# Mutating a nanobody against a plant peptidase M1 domain

The target is a flowering-plant protein containing a peptidase M1 leukotriene A4 hydrolase/aminopeptidase C-terminal domain.

Target sequence: MANEFKLGRMPGEDEVADWRGQEWELYLENLPKPIEPSQVVELNSRFRLAESKDYDVKVTFLLLAIASNCKDYLGEVERTLKEVGRKKYLVALYRALVEGNGNEEEKILAKQVFAAARETYHPIVQGGIETILNKHC

Starting nanobody: QVQLVESGGGLVQPGGSLRLSCVASGFSIDFYSINWFRQAPGKEREFVAGVSLFGGRAYYADSVKGRFTVSRDDAKNTVYLQMNSLKPEDTGVYYCKRVGLLPSDDLWGQGTQVTVSS

Structure prediction before any mutation:
């Protein structure tokens, strides 16, 4: 699955024709990170992963974009953080934003979005995100 | 100390079963994808099985589908690989891997040897 990307190739049309959310999620998780931001954009232009209605796929793609310093999707990250309530999505995205290597823009975004959206999160999730932000910001 | 420790390998006859454990220390497995890989002598390390981070569904290489089952015990911070109907081609060192958000955050265990031989 991810082996063809390591060789600098996108997945073949035949390879993805019957992929469901779990195949996409596994593929994206196991890509070498970082990849070039232009490769992140190309993945989305071909497969529309940032527009996926399967949030497991969408969030996994957004994590790849953050890890690859691809700023094109920070707006979608912000929107997603304001839309979802599931702890696994929120914790993963906030961690990605603040644990990135020296990227102050992403840390600022995380703090601003949390300030705006915290009241929509479950209290246990709020506490978990506060811990992440205090440790790294 | 952040680490993964595999155990449960050994020598087994074809058709036999083994259960591997991967115990995590220093972090919670709740927030990571933990995958199993194996490496046969003279070959590259290959994916065996895992659980995707968000979907929570087990995913298997074609060569092990129907024979292997991955599971986790959050209370013990442990991931398991149940291996049934073992074949000689399943021989190798089995590793668990934490898939990090960044490459520097990836974590491998030390591996446990599985040998399937008559």
């Amino acid at each position: 699955m991810a082996n063809e990307f390591k060789l600098g190739r996108m997945p073949g049309e035949d390879e993805v024709a019957d992929w469901r959310g779990q195949e996409w999620e596994l593929y994206l998780e196991n890509l070498p990170k970082p990849i070039e931001p232009s490769q992140v954009v190309e993945l989305n232009s071909r497969f529309r992963l940032a527009e996926s209605k399967d949030y497991d796929v969408k969030v996994t793609f957004l994590l790849l974009a953050i890890a690859s310093n691809c700023k094109d999707y920070l707006g979608e990250v912000e929107r997603t953080l304001k839309e979802v309530g599931r702890k696994k999505y929120l914790v993963a995205l906030y961690r990605a934003l603040v644990e990135g290597n020296g990227n102050e823009e992403e840390k600022i975004l995380a703090k601003q979005v949390f300030a705006a959206a915290r009241e929509t999160y479950h209290p246990i999730v709020q506490g978990g995100i506060e811990t992440i932000l205090n440790k790294h910001c | 100390q952040v680490q993964l420790v595999e155990s449960g390998g050994g020598l087994v006859q074809p058709g036999g079963s083994l259960r591997l454990s991967c115990v995590a220390s220093g972090f919670s497995i709740d927030f990571y994808s933990i995958n199993w890989f194996r490496q046969a002598p003279g070959k590259e390390r290959e994916f065996v099985a895992g659980v995707s981070l968000f979907g929570g569904r087990a995913y298997y290489a074609d060569s092990v589908k129907g024979r292997f089952t991955v599971s986790r015990d959050d209370a013990k911070n442990t991931v398991y690989l149940q291996m049934n109907s073992l074949k000689p081609e399943d021989t190798g060192v089995y590793y668990c891997k934490r898939v990090g958000l960044l490459p520097s955050d990836d974590l491998w265990g030390q591996g446990t040897q599985v040998t399937v031989s008559s």

The site is mostly helical. The target presents acidic Glu25, Glu29 and Asp56, basic Lys87, Lys88 and Arg95, and a nonpolar patch around Val59, Leu63, Tyr89 and Ala92.

All structures and binding effects here are computed, not measured. Numbering runs sequentially along each chain, without an antibody scheme. Mutated residues belong to the binder and their contact partners to the target. Each design is compared with the parent sequence, the best so far, and its mutations are kept only if it does better.

## Design 1

Tyr32 in CDR1 hydrogen-bonds to Arg95, and Leu102 in CDR3 rests on Ala67. True or false: Tyr32 to Ala with Leu102 to Tyr would boost affinity?

Prediction: False; affinity drops sharply, and no reliable binding pose emerges. Alanine cannot make the hydrogen bond and tyrosine adds bulk, so either could be responsible.

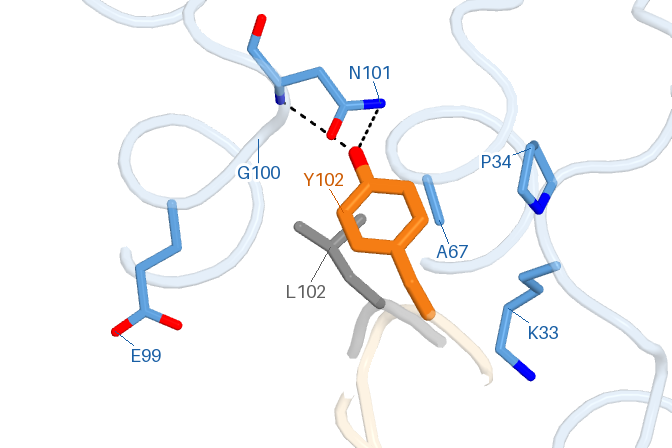
Leu102 to Tyr near target Lys33, Pro34 and Ala67, with the old side chain gray, the new one orange and target residues blue. Only one of the repeated predictions is pictured each time, with dashes for its possible hydrogen bonds; the discussion ignores those that don't recur across predictions.

## Design 2

Ile34 in CDR1 has no stable contact. Phe54 in CDR2 covers the nonpolar patch, its backbone bonded to Glu25. True or false: Ile34 to Met with Phe54 to Leu would outperform the parent sequence?

Prediction: False, the two would roughly tie. Met34 stays uninvolved. Leu54 loses Leu63 and Ala92 but retains much of the patch and adds a backbone hydrogen bond to Lys88, perhaps compensating.

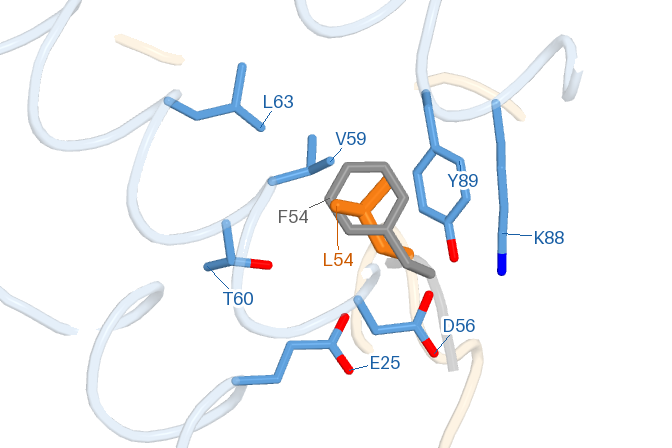
Phe54 to Leu among target Asp56, Val59, Lys88 and Tyr89.

## Design 3

Phe54 occupies the patch, while Val99 in CDR3 touches Glu29. What do Phe54 to Tyr and Val99 to Tyr do to the interaction?

Prediction: They loosen it greatly, leaving the pose uncertain. A hydroxyl may suit the patch poorly, or a ring at 99 may crowd the interface.

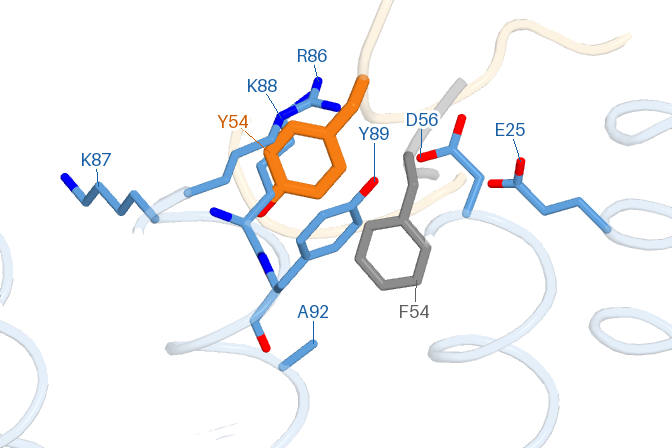
Phe54 to Tyr, laid onto the parent's pose, near target Asp56, Lys88 and Tyr89.

## Design 4

Ser33 in CDR1 hydrogen-bonds to Glu29, and Pro103 in CDR3 lies against the target's Lys33 and Pro34. Can a variant with Ser33 to Asn and Pro103 to Ile out-bind the parent sequence?

Prediction: No, it falls far short, without a dependable pose. Asparagine may be too long for serine's spot, or CDR3 may need proline's rigidity.

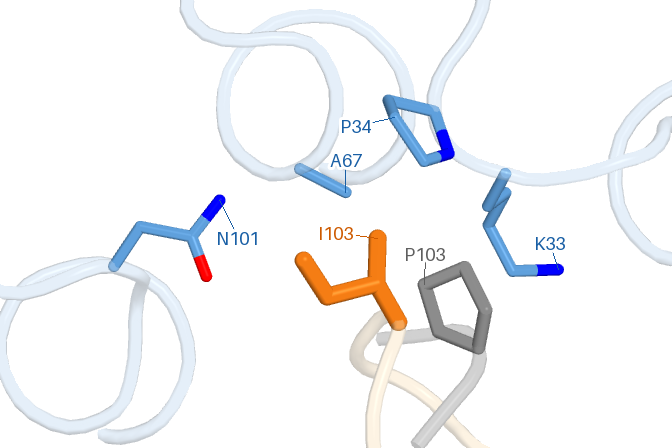
Pro103 to Ile near target Lys33 and Pro34.

## Design 5

Phe31 in CDR1 leans on Lys87 and Val91, while Gly55 in CDR2 offers Glu25 a backbone hydrogen bond. True or false: Phe31 to Glu with Gly55 to Lys would raise affinity?

Prediction: True, affinity rises greatly, and both mutations carry forward. In a shifted pose, Lys55 keeps the backbone bond, lies along Gly21 and Gln22, and forms salt bridges with the target's Asp54 and Asp56. Glu31 makes no lasting contact, and the binder's Tyr32 releases Arg95. Charge pairing at 55 is the likelier explanation, though it is not tested alone.

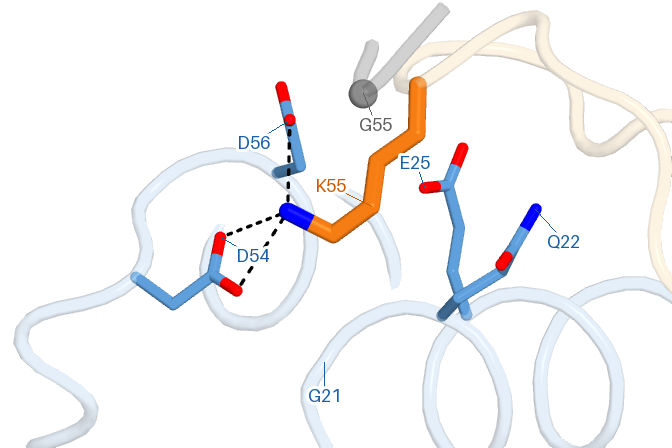
Gly55 to Lys beside target Glu25, Asp54 and Asp56.

## Design 6

Phe54 still contacts Val59, Leu63, Tyr89 and Ala92. True or false: the Phe54 to Gly variant would outperform the parent sequence?

Prediction: False, it would underperform badly, with no convincing pose. Removing the side chain probably strips away a hydrophobic anchor.

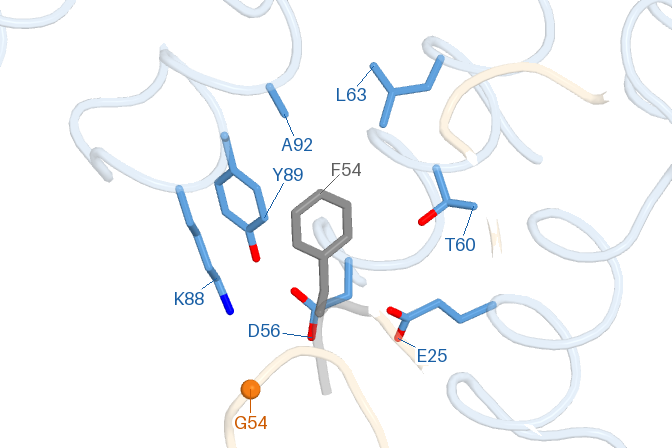
Phe54 to Gly, laid onto the parent's pose, near target Leu63, Tyr89 and Ala92.

## Design 7

Arg57 in CDR2 has a backbone hydrogen bond with Gln22, and Ser104 in CDR3 has no regular partner. What do Arg57 to Asn and Ser104 to Thr do to the interaction?

Prediction: Nothing notable; it holds. Asn57 preserves the bond and Thr104 stays free, suggesting that arginine's charge contributes little.

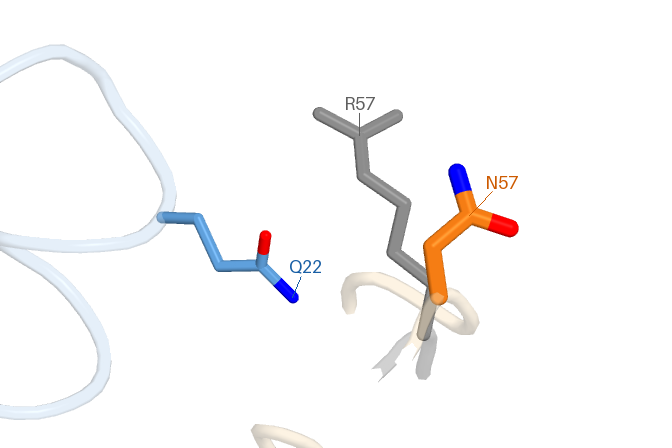
Arg57 to Asn beside target Gln22.

## Design 8

Ser52 in CDR2 hydrogen-bonds to Glu25 and touches Leu26, while Arg57 engages Gln22. Can a variant with Ser52 to Thr and Arg57 to Asn out-bind the parent sequence?

Prediction: Yes, it can, and it becomes the parent. Thr52 sits against Glu25 and Leu26 without the hydrogen bond, and Asn57 both bonds to and packs against Gln22. The pose shifts so that the binder's Glu31 forms salt bridges with Lys87 and Arg95, and its Tyr32 regains Arg95. Given design 7, threonine's added methyl may drive this, possibly with help from Asn57.

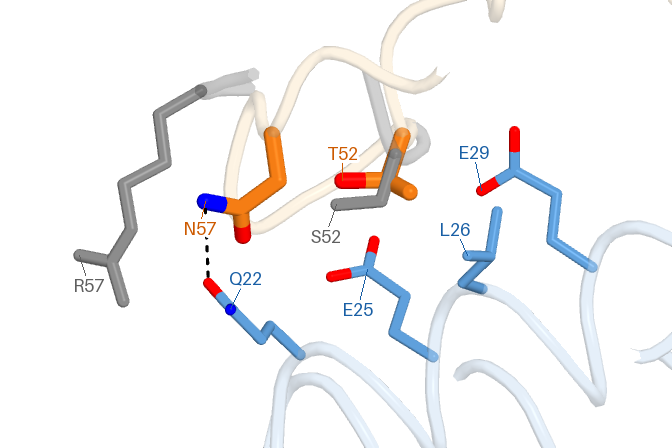
Ser52 to Thr and Arg57 to Asn near target Gln22, Glu25 and Leu26.

## Design 9

Ser33 bonds to Glu29, and the backbone of Leu53 in CDR2 bonds to Glu25 and Glu29. True or false: Ser33 to Pro with Leu53 to Pro would boost affinity?

Prediction: False; affinity plunges and no credible pose remains. Proline has neither a hydroxyl nor a backbone NH, so both positions probably lose their hold on the glutamates.

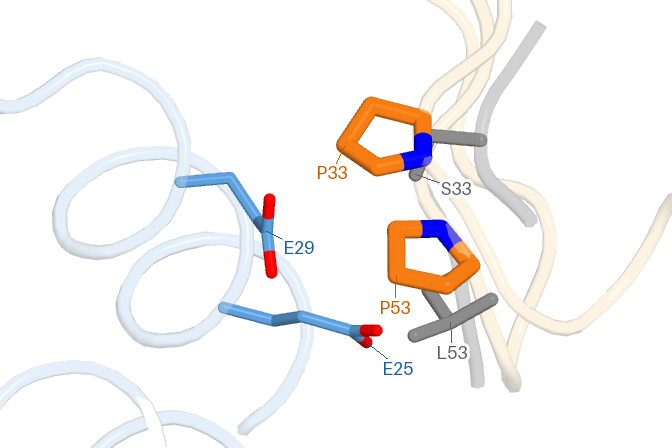
Ser33 to Pro and Leu53 to Pro facing target Glu25 and Glu29.

## Design 10

Thr52 touches Glu25 and Leu26, and Leu101 in CDR3 touches Ala67 and Ala96. True or false: Thr52 to Ser with Leu101 to Tyr would outperform the parent sequence?

Prediction: False, it would underperform. Ser52 recovers its Glu25 bond, and Tyr101 reaches Leu63, Ala92 and Arg95. However, the binder moves, breaking its Glu31 salt bridges and Tyr32 hydrogen bond, which may outweigh the gains.

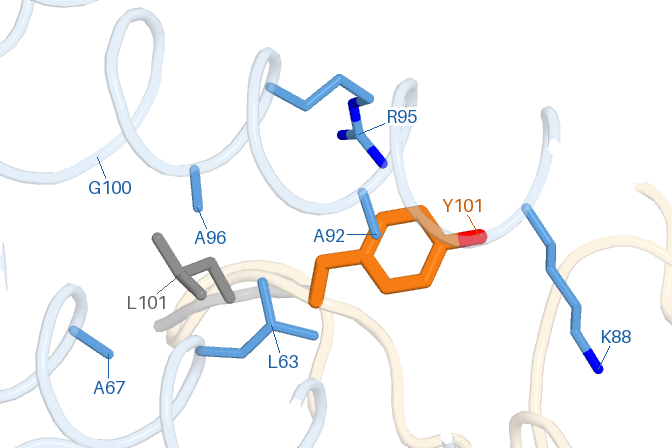
Leu101 to Tyr among target Leu63, Ala92 and Arg95.

## Design 11

Tyr32 bonds to and lies against Arg95. Tyr59 in CDR2 contacts Leu26 and hydrogen-bonds to Asn30. What do Tyr32 to His and Tyr59 to Leu do to the interaction?

Prediction: They loosen it. His32 has no stable partner, Leu59 touches Gln22 and Leu26 but loses Asn30, and the altered pose breaks the binder's Glu31 salt bridges. Either smaller side chain may lack the necessary reach.

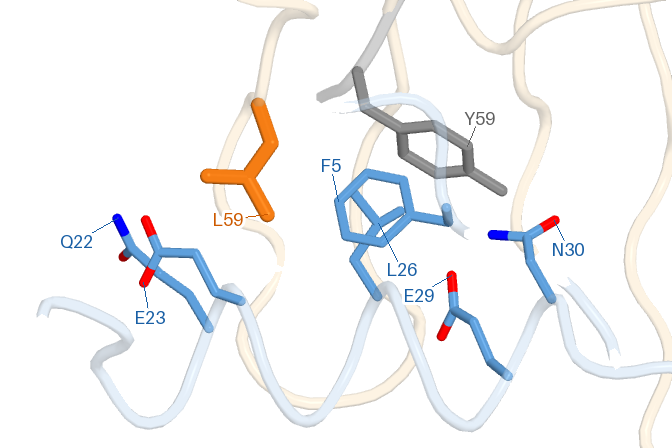
Tyr59 to Leu near target Gln22, Leu26 and Asn30.

## Design 12

Leu53 holds Glu25 and Glu29 through its backbone, and Lys55 pairs with the target's Asp54 and Asp56. Can a variant with Leu53 to Phe and Lys55 to Gly out-bind the parent sequence?

Prediction: No, it falls far short. Both positions keep their backbone bonds, but the lysine's salt bridges and packing vanish and the pose changes. Losing lysine is the probable cause, although phenylalanine may contribute.

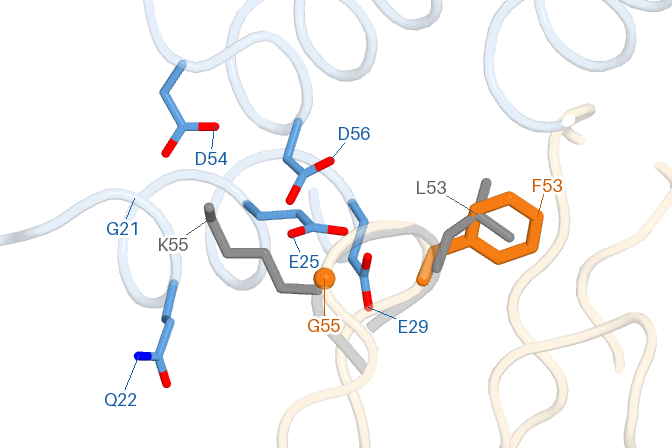
Leu53 to Phe and Lys55 to Gly near target Glu25, Glu29, Asp54 and Asp56.

## Design 13

Asp105 in CDR3 now has no consistent contact, though it originally paired with Arg95 and sat near Glu99. True or false: Asp105 to Asn would boost affinity?

Prediction: True, affinity goes up, and the mutation is kept. Asn105 only grazes Glu99 and Gly100, so contacts explain little. Removing a negative charge near Glu99 may relieve repulsion.

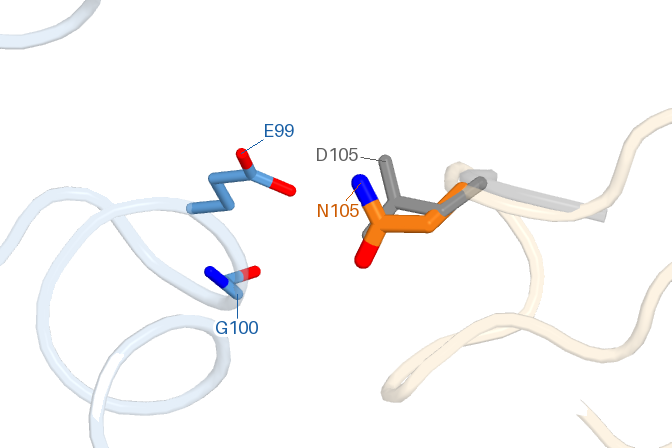
Asp105 to Asn near target Glu99 and Gly100.

## Design 14

Phe54 continues to span the patch from Val59 to Ala92. True or false: Phe54 to Leu alone would outperform the parent sequence?

Prediction: False, the two would about tie. Leucine again gives up Leu63 and Ala92 while gaining a backbone bond to Lys88. An aromatic ring appears optional here.

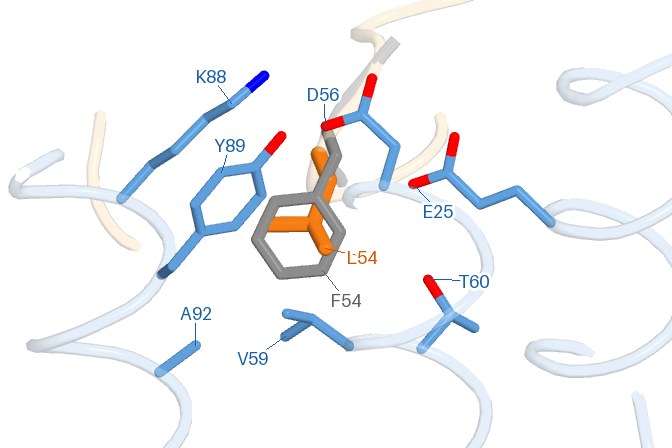
Phe54 to Leu among target Val59, Lys88 and Tyr89.

## Design 15

Leu53 makes backbone hydrogen bonds with Glu25 and Glu29. What does Leu53 to Asp do to the interaction?

Prediction: It loosens it severely, and no trustworthy pose is found. The two glutamates probably repel the added carboxylate.

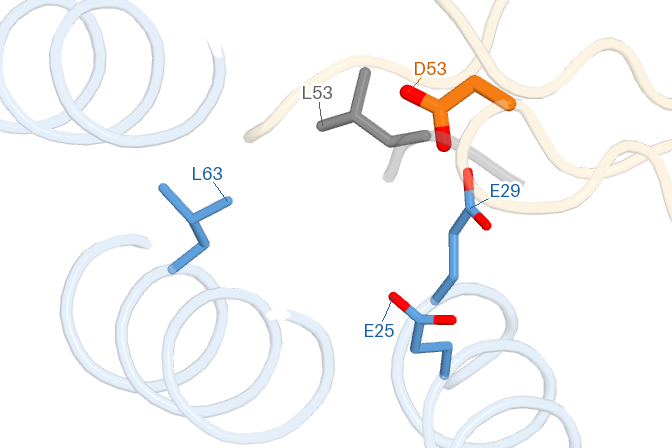
Leu53 to Asp near target Glu25 and Glu29.

## Design 16

Ser33 bonds to Glu29, and Phe54 covers the patch. Can a variant with Ser33 to Lys and Phe54 to Tyr out-bind the parent sequence?

Prediction: No, it falls far short. The binder's Lys33 forms a salt bridge with Glu29, but Tyr54 loses Val59, Leu63, Ala92 and the backbone bond to Glu25. Lysine's bulk or tyrosine's hydroxyl may unseat CDR2.

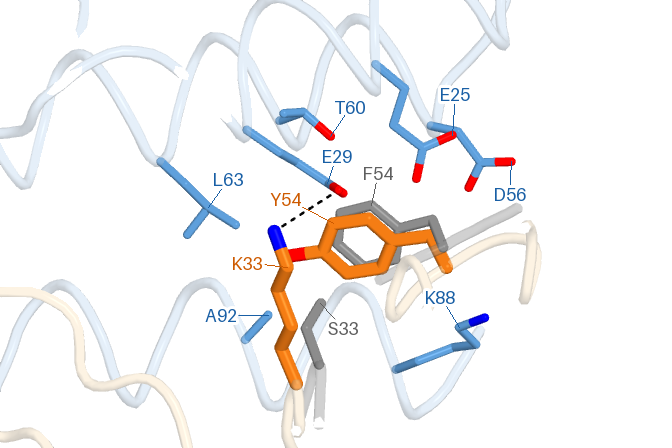
Ser33 to Lys and Phe54 to Tyr near target Glu25, Glu29 and Asp56.

## Design 17

Tyr32 engages Arg95, and Leu102 contacts the target's Lys33, Pro34, Ala67, Gly100 and Asn101. True or false: Tyr32 to Phe with Leu102 to Gln would boost affinity?

Prediction: False; affinity stays about level. Phe32 still lies against Arg95, while Gln102 bonds to the Ala96 backbone and touches Glu99 and Gly100. Tyrosine's hydroxyl may be dispensable, or the new bond may offset its loss.

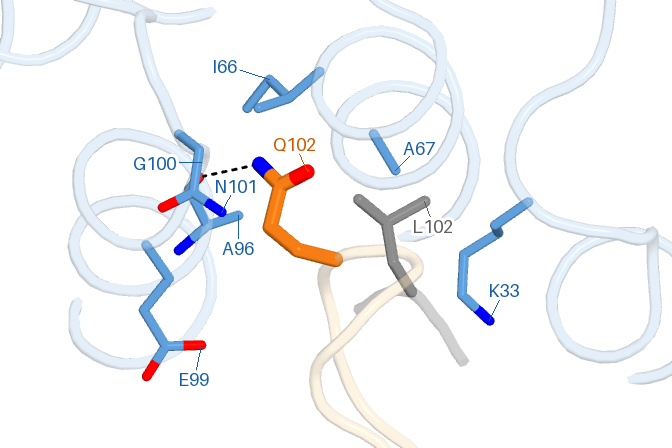
Leu102 to Gln near target Ala96, Glu99 and Gly100.

## What the target asks of a binder

Design 13 is the best overall, carrying Phe31 to Glu, Ser52 to Thr, Gly55 to Lys, Arg57 to Asn and Asp105 to Asn. It is predicted to bind far better than the start, with a confidently modelled interface.

Final sequence: QVQLVESGGGLVQPGGSLRLSCVASGFSIDEYSINWFRQAPGKEREFVAGVTLFKGNAYYADSVKGRFTVSRDDAKNTVYLQMNSLKPEDTGVYYCKRVGLLPSNDLWGQGTQVTVSS

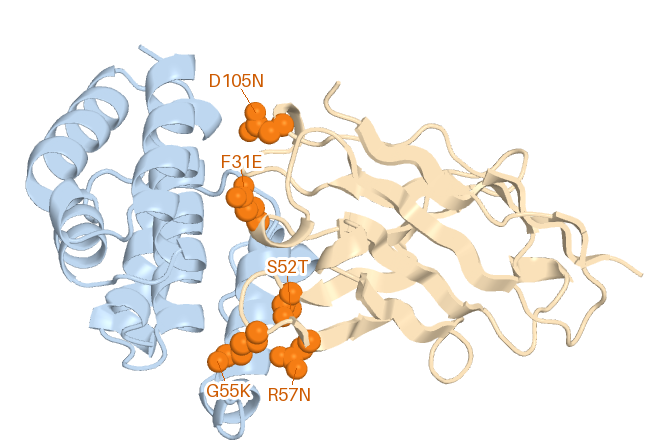
The final complex, with the target pale blue, the binder pale orange and mutated side chains as orange spheres.

The predictions favor an interface centered on CDR2: phenylalanine or leucine at binder position 54 for the nonpolar patch, lysine at 55 for the target's Asp54 and Asp56, and backbone hydrogen bonds from 53 to 55 with Glu25. The binder's Thr52, Asn57 and Tyr59 line the same target helix, and its small Ser33 bonds to Glu29.

Toward the target's Lys87 and Arg95, the favored designs place glutamate at 31 and tyrosine or phenylalanine at 32. In CDR3 they retain leucine at 101, accept leucine or glutamine at 102, and prefer neutral asparagine to aspartate at 105.

Single mutations argue against aspartate at 53 and glycine at 54. Tyrosine at 54, proline at 53 and replacements for Ser33 also look unfavorable, though each appears only alongside another mutation.